Editing a minibinder against kynurenine formamidase

The target was kynurenine formamidase, an enzyme of tryptophan breakdown. The site combined helices rich in charged side chains with loops bearing aromatic, aliphatic and acidic residues.

Target sequence: MKHSAEMEKDELERQYSPSRWSPRMSADDVIKAHVKALKEGTEQARSLAQTLLSVPYGEGEGEKLDVYIPRTNSLDLPLVIYIHGGYWQFLGKEESGFMAVPLIDKGVVVVAVGYDIAPKGNMDLMVSQVRKSVVSVIEQYSHISGLYLCGHSAGAHLAAMVLSTDWSQYSITPQIKGAFLVSGIYDLLPILSTYVNEPLKMTQEVAVRNSPSQLVPQLKLSSSDCHIVVAVAENDSPEFRKQSEEYYKTLEASGLNVTMEDVANTDHFSIIEQLVDGEYHLTKLLLKMMGKS

Starting minibinder, 89 residues: MTLFDRAFNIVRRFQDEGDSNLQDLIDAIEDLVEADGEPDDLMDAILRTLRSYKEWAEEEAESEEDLEALGMRVIGLMLAFFRILFLKR

Structure prediction before any mutation:
Amino acid sequence: MKHSAEMEKDELERQYSPSRWSPRMSADDVIKAHVKALKEGTEQARSLAQTLLSVPYGEGEGEKLDVYIPRTNSLDLPLVIYIHGGYWQFLGKEESGFMAVPLIDKGVVVVAVGYDIAPKGNMDLMVSQVRKSVVSVIEQYSHISGLYLCGHSAGAHLAAMVLSTDWSQYSITPQIKGAFLVSGIYDLLPILSTYVNEPLKMTQEVAVRNSPSQLVPQLKLSSSDCHIVVAVAENDSPEFRKQSEEYYKTLEASGLNVTMEDVANTDHFSIIEQLVDGEYHLTKLLLKMMGKS
Amino acid sequence: MTLFDRAFNIVRRFQDEGDSNLQDLIDAIEDLVEADGEPDDLMDAILRTLRSYKEWAEEEAESEEDLEALGMRVIGLMLAFFRILFLKR
């Protein structure tokens, strides 16, 4: 964190451009491969599950979610909410069903959340929308055995903001049992001067209040019983790795139930793409957390 | 040259020419994808994003001048987005 305040803009943009750090492909190719992998996995999940597409959780056009339901008649299934990345300005729920592929056969409900990306949305709005979506899921699905979160990159940031919510302003208080925060950003100050901020137009004040690293006391009040997994790719940039390492240390120092996963042989994109595979380390950890093997 | 590189060049041309018409930009990228002949998940995601940006610009604009300015802003945002994704040398 300290070094980012002293970096030149060009170096900050290099550090916060994850595609430039992949050892497997060029920057252009890795982004193309990423979107293809997410979309193909989502199409596979839609063939395996009963799906409910574009279920509203609010009145806005982007306030919709997709539900992937096991074909079983069982009740009391665990439910995981997936929150997509794309630097708050790209992707959507349309690419977000892929993790359901190994989970559906294990009796897990998967919810892929949409939100209003920038410039239509702003940071405060997107945080508010994702928080509202969690409440809506609980209200609509009263027969779940446990609620879990999984977020990638910008979506991990949003998942951490959910964990840091003062629920007294909402109709219910979610009991989130576990959260997978995958290659996330938890201190937004370093990206203020980069191209990432251009559609977001964050001020320093907006960035500080929307940085989960600044909200650990509130997270402790709201989510003390949540098992938090902070995961980072071996080939994430040094600054992305530092983001996860420092957030993990802050959560651990606060007495929260947190573990760190440094996932070998992955980059910023493959760390999440591999959730389509039931034999993948993070898939197995998620299933174990939900009591499914 | 990748399909993504060619799309980038189209967006840059709109900027260079001062062309703020977002529907014309969408159409040009759609024509590019159709001429290529293969589905492209990245280009589909980019087009969906650009349509969302166009809708935002149209809802936000209070005049034709506003729409032109917001159209040029969207073009600039798209170029910044391409740089974040893959222009790293």

All structures and outcomes described here were predicted by a model, and none came from an experiment. Each step edited the working design, meaning the best binder up to that point, and was judged against it.

1. Binder leucine 85 was changed to phenylalanine, and leucine 87 to glycine. Leu85, in helix 4, had rested on target Ile31, while Leu87, in a loop, had grazed target Arg20. Predicted binding was improved, and both edits were kept. Phe85 lay against target Gly86, Tyr87, Gln89 and Phe90, and its backbone hydrogen-bonded to target Ser19. Gly87 still only grazed Arg20. The ring probably suited this aromatic loop, although neither edit was tested alone.

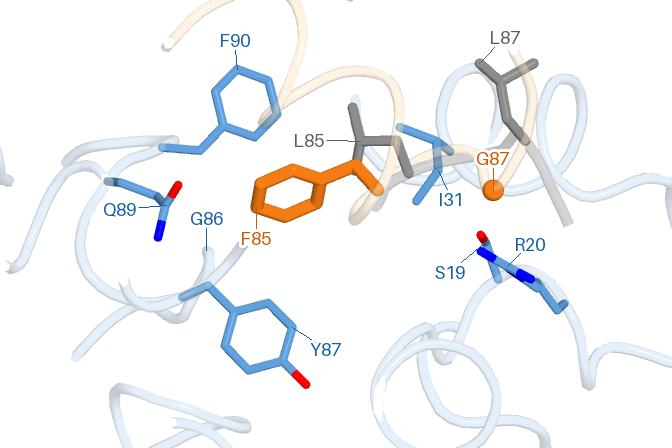
Leucine 85 to phenylalanine and leucine 87 to glycine, with old side chains gray, new ones orange, and target Ser19, Arg20, Ile31, Gly86, Tyr87, Gln89 and Phe90 blue. Dashes in these pictures mark polar contacts in a single prediction; the description keeps to bonds found in a majority of the models.

2. Serine 52, in binder helix 3, was changed to leucine. The serine had made no lasting contact with the target. The edit was predicted to be beneficial and joined the working design. Leu52 reached target Ile117, and binder Thr49 settled against target Phe90. A longer side chain may have bridged a gap that serine could not.

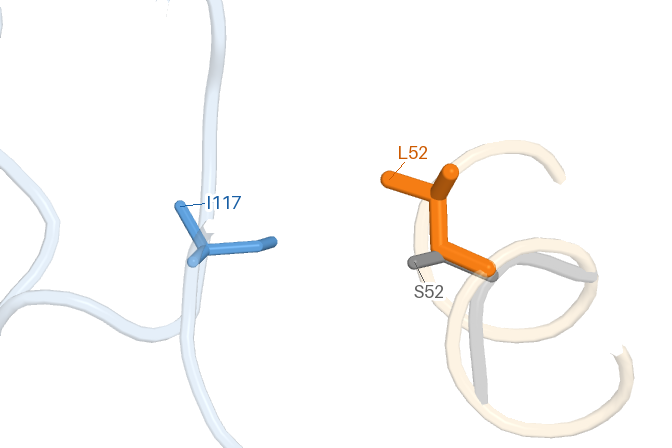
Serine 52 to leucine, beside target Ile117.

3. This step changed binder tyrosine 53 to leucine and leucine 77 to isoleucine. Tyr53, in helix 3, had touched target Pro119 and hydrogen-bonded to the backbone of target Gln89. Leu77, in helix 4, had touched target Pro119, Glu198 and Pro199. The pair was predicted to be neutral and was not kept. The proline contacts survived, but those with Gln89 and Glu198 disappeared, as did the contacts gained in step 2. Why these losses cost nothing overall was unclear.

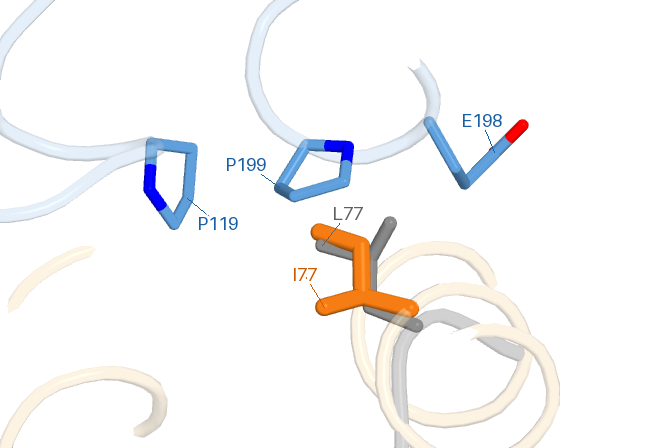
Leucine 77 to isoleucine, with target Pro119, Glu198 and Pro199.

4. Arginine 89, at the binder's tail, was changed to glutamine. It had sat near target Arg20, another positive charge. Predicted binding was essentially unchanged, so arginine stayed. The glutamine found no stable partner, while binder Ile84 gained contact with target Tyr87. Repulsion at a flexible chain end may have mattered little.

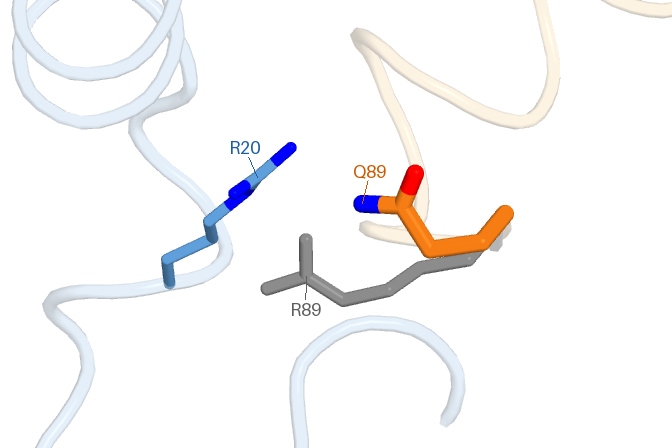
Arginine 89 to glutamine, near target Arg20.

5. Aspartate 40, in a binder loop, was changed to asparagine. It had formed a salt bridge with target Lys32. The edit was predicted to be harmless but offered no gain, and it was set aside. Asn40 made no persistent contact, suggesting that the bridge contributed little, as is common for charge pairs exposed to water.

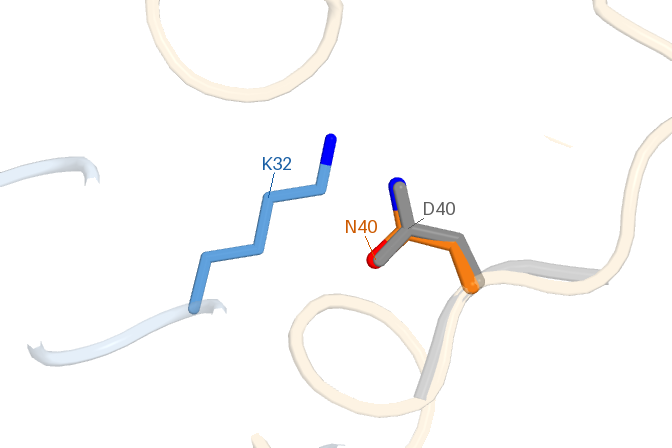
Aspartate 40 to asparagine, beside target Lys32.

6. In binder helix 1, phenylalanine 4 was changed to leucine. Its ring had leaned on target Asp28. Predicted binding was sharply reduced, and the edit was dropped. Leu4 still touched Asp28, but binder Phe86 lost that partner, and binder Ala80 parted from target Tyr195 and Glu198. The effect may have been indirect, through the seating of helix 4.

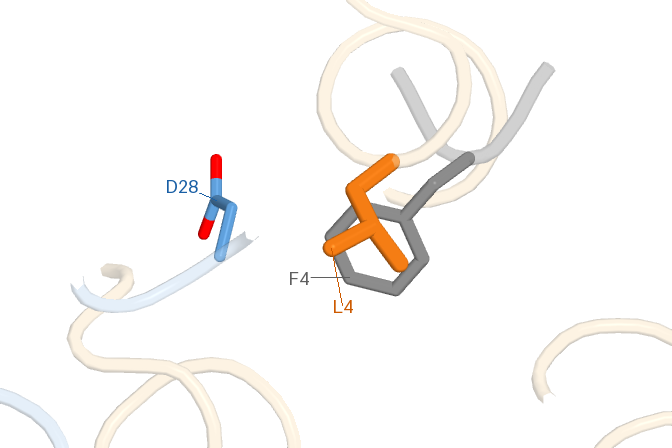
Phenylalanine 4 to leucine, next to target Asp28.

7. Binder leucine 52 was changed to glutamine, and tyrosine 53 to arginine. Leu52 had contacted target Ile117, and Tyr53 had engaged target Gln89 and Pro119. Together the edits were predicted to be neutral, and neither was adopted. Gln52 only brushed Ile117, whereas Arg53 reproduced the tyrosine's contacts. Binder Thr49 left target Phe90, and binder Arg73 gained a hydrogen bond to the backbone of target Glu198. Gains and losses possibly balanced.

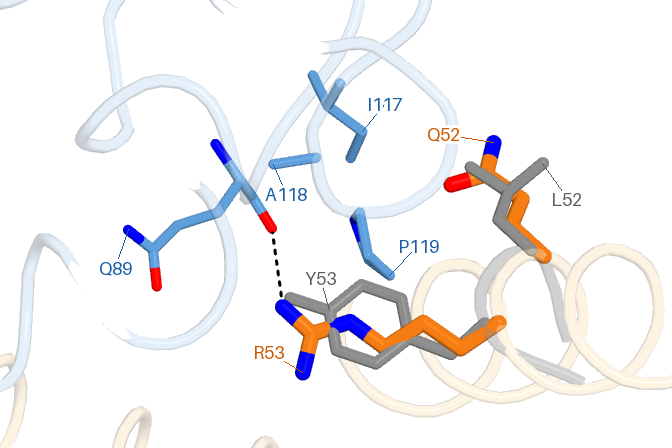
Leucine 52 to glutamine and tyrosine 53 to arginine, with target Gln89, Ile117, Ala118 and Pro119.

8. Leucine 42, in binder helix 3, was changed to aspartate. It had lain against target Lys32. The edit was predicted to be strongly deleterious and was discarded. The variant could not be placed reliably on the target, so its contacts were unknown. Although aspartate can pair with lysine, its charge was probably unwelcome near the nonpolar target residues Ile31, Val35 and Phe90.

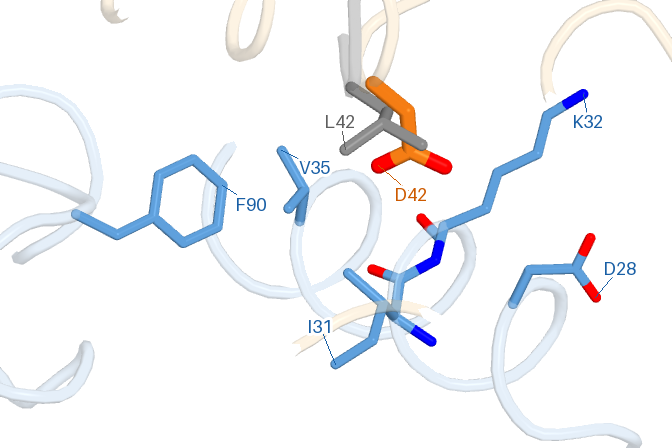
Leucine 42 to aspartate, among target Asp28, Ile31, Lys32, Val35 and Phe90.

9. Lysine 88, in the binder's tail, was changed to arginine. The lysine had made a salt bridge with target Asp28. Predicted binding was about the same, and the working design kept lysine. Arg88 formed the same bridge, so either positive side chain appeared to serve.

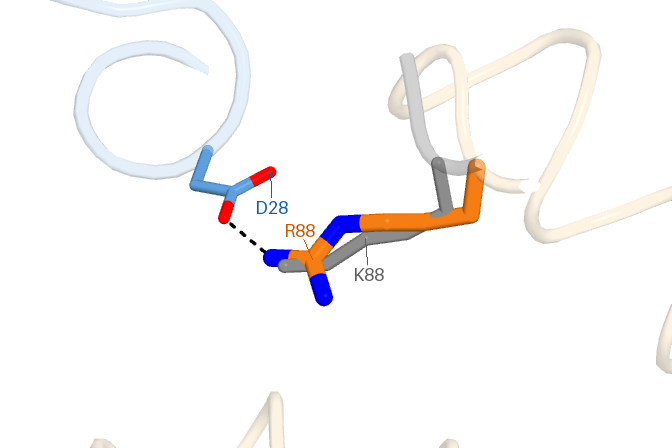
Lysine 88 to arginine, beside target Asp28.

10. Isoleucine 84, in binder helix 4, was changed to asparagine. It had nestled against target Glu13 and Val196, with its backbone hydrogen-bonded to target Ser17. This edit was predicted to be very harmful and was not retained. No dependable bound arrangement emerged. A polar amide was presumably a poor substitute for a branched hydrocarbon against the valine.

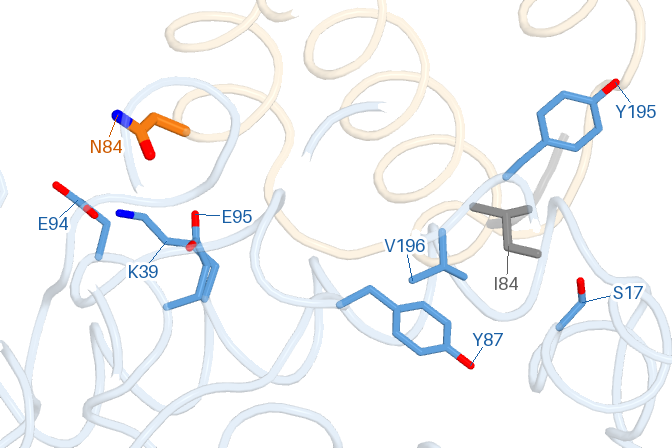
Isoleucine 84 to asparagine, overlaid on the working design's pose, with target Ser17, Tyr87, Tyr195 and Val196 among the residues drawn.

11. In binder helix 3, isoleucine 46 was changed to leucine. It had pressed against target Phe90. The swap was predicted to be neutral, and isoleucine remained. Leu46 made only glancing contact with the ring, which suggested that a snug fit here was dispensable.

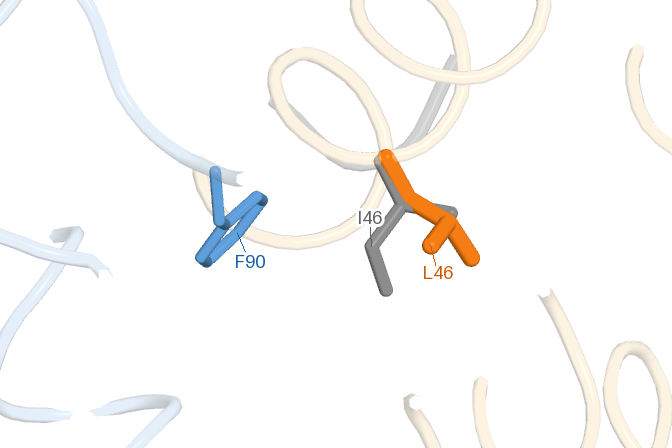
Isoleucine 46 to leucine, next to target Phe90.

12. Arginine 48, also in binder helix 3, was changed to asparagine. It had lain along target Glu94 and formed salt bridges with target Glu94 and Glu95. Predicted binding was greatly reduced, so arginine stayed. The model gave no trustworthy placement for the variant. Short, uncharged asparagine probably could neither reach this acidic patch nor complement its charge.

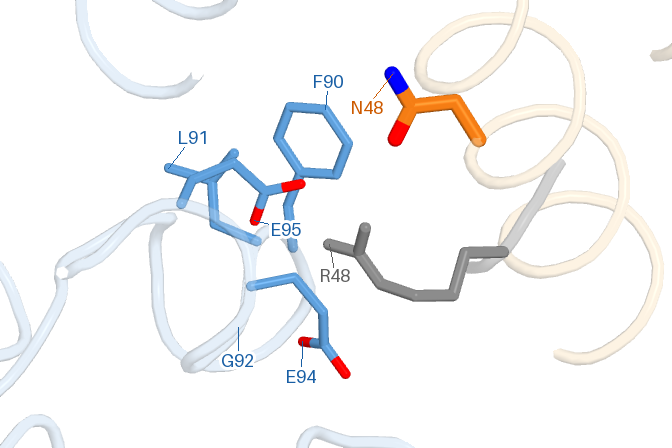
Arginine 48 to asparagine, overlaid on the working design's pose, with target Phe90, Leu91, Gly92, Glu94 and Glu95.

13. Binder phenylalanine 4, which had rested on target Asp28, was changed to valine. The edit was predicted to be helpful and was carried forward. Val4 kept that contact, binder Thr2 gained a hydrogen bond to the same aspartate, and binder Leu42 met target Ile31. Compact valine may have let helix 1 sit more favorably. Size alone was no explanation, since leucine, also smaller than phenylalanine, had done the opposite.

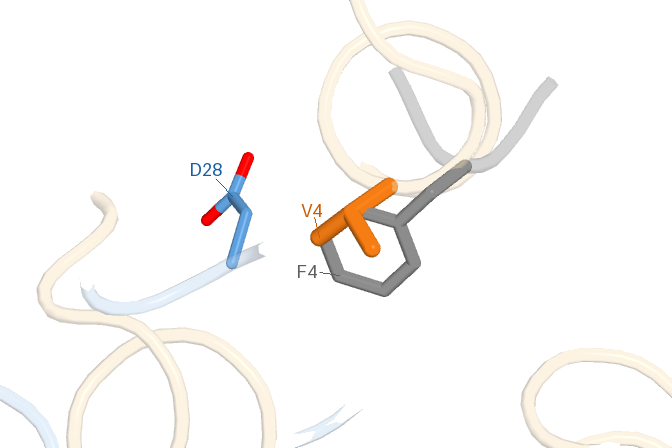
Phenylalanine 4 to valine, next to target Asp28.

14. Binder tyrosine 53 was changed to leucine, this time alone. It had touched target Pro119 and hydrogen-bonded to the backbone of target Gln89. Predicted binding was effectively unchanged, and tyrosine was retained. Leu53 held on to Pro119 without the hydrogen bond, which therefore seemed optional. Binder Leu42 gained contact with target Val35 and Phe90, while binder Thr49 and Arg73 drew away from target Phe90 and Lys201, respectively.

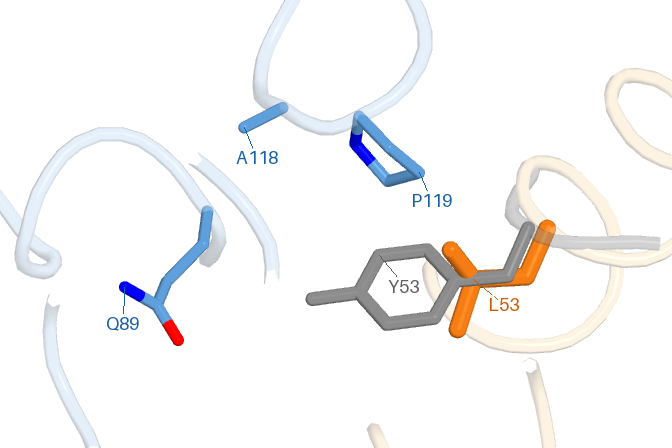
Tyrosine 53 to leucine, with target Gln89, Ala118 and Pro119.

15. Binder aspartate 40, the salt-bridge partner of target Lys32, was changed to tyrosine. The edit was predicted to be neutral and was left out. Tyr40 lay against the lysine, and binder Arg73 lost contact with target Lys201. As in step 5, this loop position did not appear to need a negative charge.

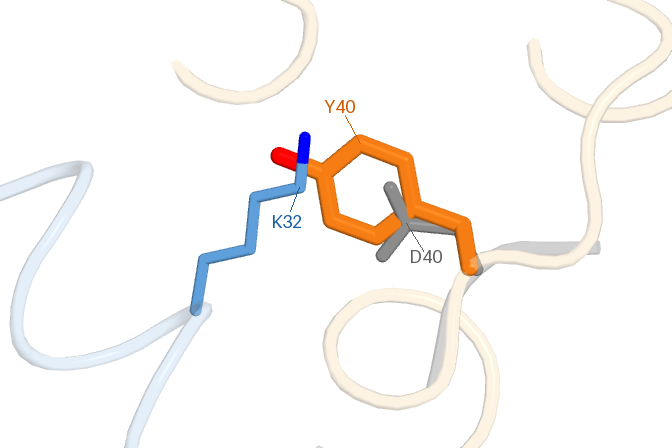
Aspartate 40 to tyrosine, beside target Lys32.

16. Binder leucine 77 was changed to isoleucine on its own. It had fitted against target Pro119, Glu198 and Pro199. The edit was predicted to be highly deleterious, and leucine stayed. Ile77 kept the prolines but lost Glu198. Binder Thr2 and Val4 also left target Asp28, and binder Thr49 left target Phe90. Branching nearer the backbone may have shifted the binder. Any such effect depended on context, because the same edit was tolerated in step 3, when the binder carried Leu53 and Phe4.

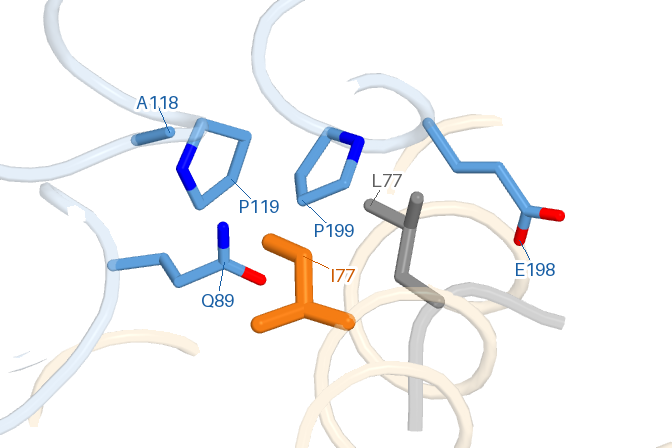
Leucine 77 to isoleucine, with target Gln89, Ala118, Pro119, Glu198 and Pro199.

17. This step changed binder leucine 42 to tyrosine and arginine 48 to asparagine. Leu42 had touched target Ile31 and Lys32, and Arg48 had paired with target Glu94 and Glu95. Predicted binding was reduced, and neither edit was kept. Tyr42 contacted target Lys32 and Val35, while Asn48 had no lasting partner. Binder Asp40 lost its salt bridge, binder Asp41 left target Val35 and Lys36, and binder Arg83 gained a backbone hydrogen bond to target Arg20. Step 12 pointed to the missing arginine as a likely cause, but the tyrosine's own effect was not isolated.

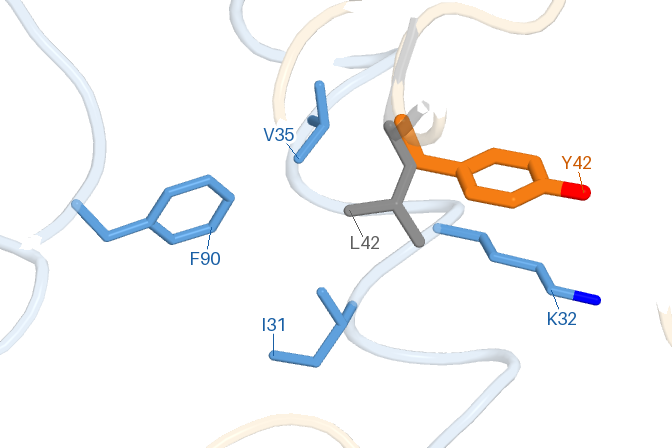
Leucine 42 to tyrosine, among target Ile31, Lys32, Val35 and Phe90.

The best design overall came from step 13. It combined phenylalanine 4 to valine, serine 52 to leucine, leucine 85 to phenylalanine and leucine 87 to glycine, and its predicted binding was greatly improved over the start. Its interface was modelled with confidence.

Final sequence: MTLVDRAFNIVRRFQDEGDSNLQDLIDAIEDLVEADGEPDDLMDAILRTLRLYKEWAEEEAESEEDLEALGMRVIGLMLAFFRIFFGKR

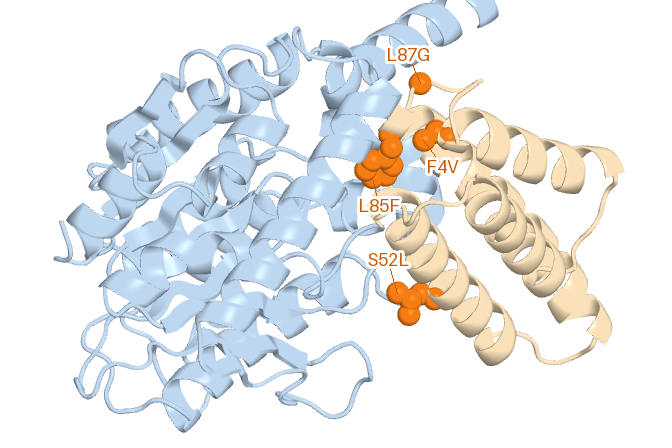
The whole final complex, with the target pale blue, the binder pale orange and side chains that differ from the start as orange spheres.

The predictions favored a binder that laid nonpolar side chains from helices 3 and 4 across the site and offered a long, positive side chain, Arg48, to target Glu94 and Glu95. The preferred nonpolar pairings were binder Leu42 by target Ile31 and Lys32, binder Ile84 by target Val196, and binder Leu77 on target Pro119 and Pro199. Binder Phe85, tested only alongside Gly87, was favored at the target's aromatic loop. Leucine was preferred to serine at binder position 52, and valine was the best residue tried at position 4.

Binder positions 40, 46, 53, 88 and 89 accepted the substitutions tried without predicted gain. The predictions argued against a negative charge at binder position 42 and asparagine at 48 or 84. They also showed that staying nonpolar was not always enough, since leucine at position 4 and, in one background, isoleucine at 77 were predicted to be very harmful.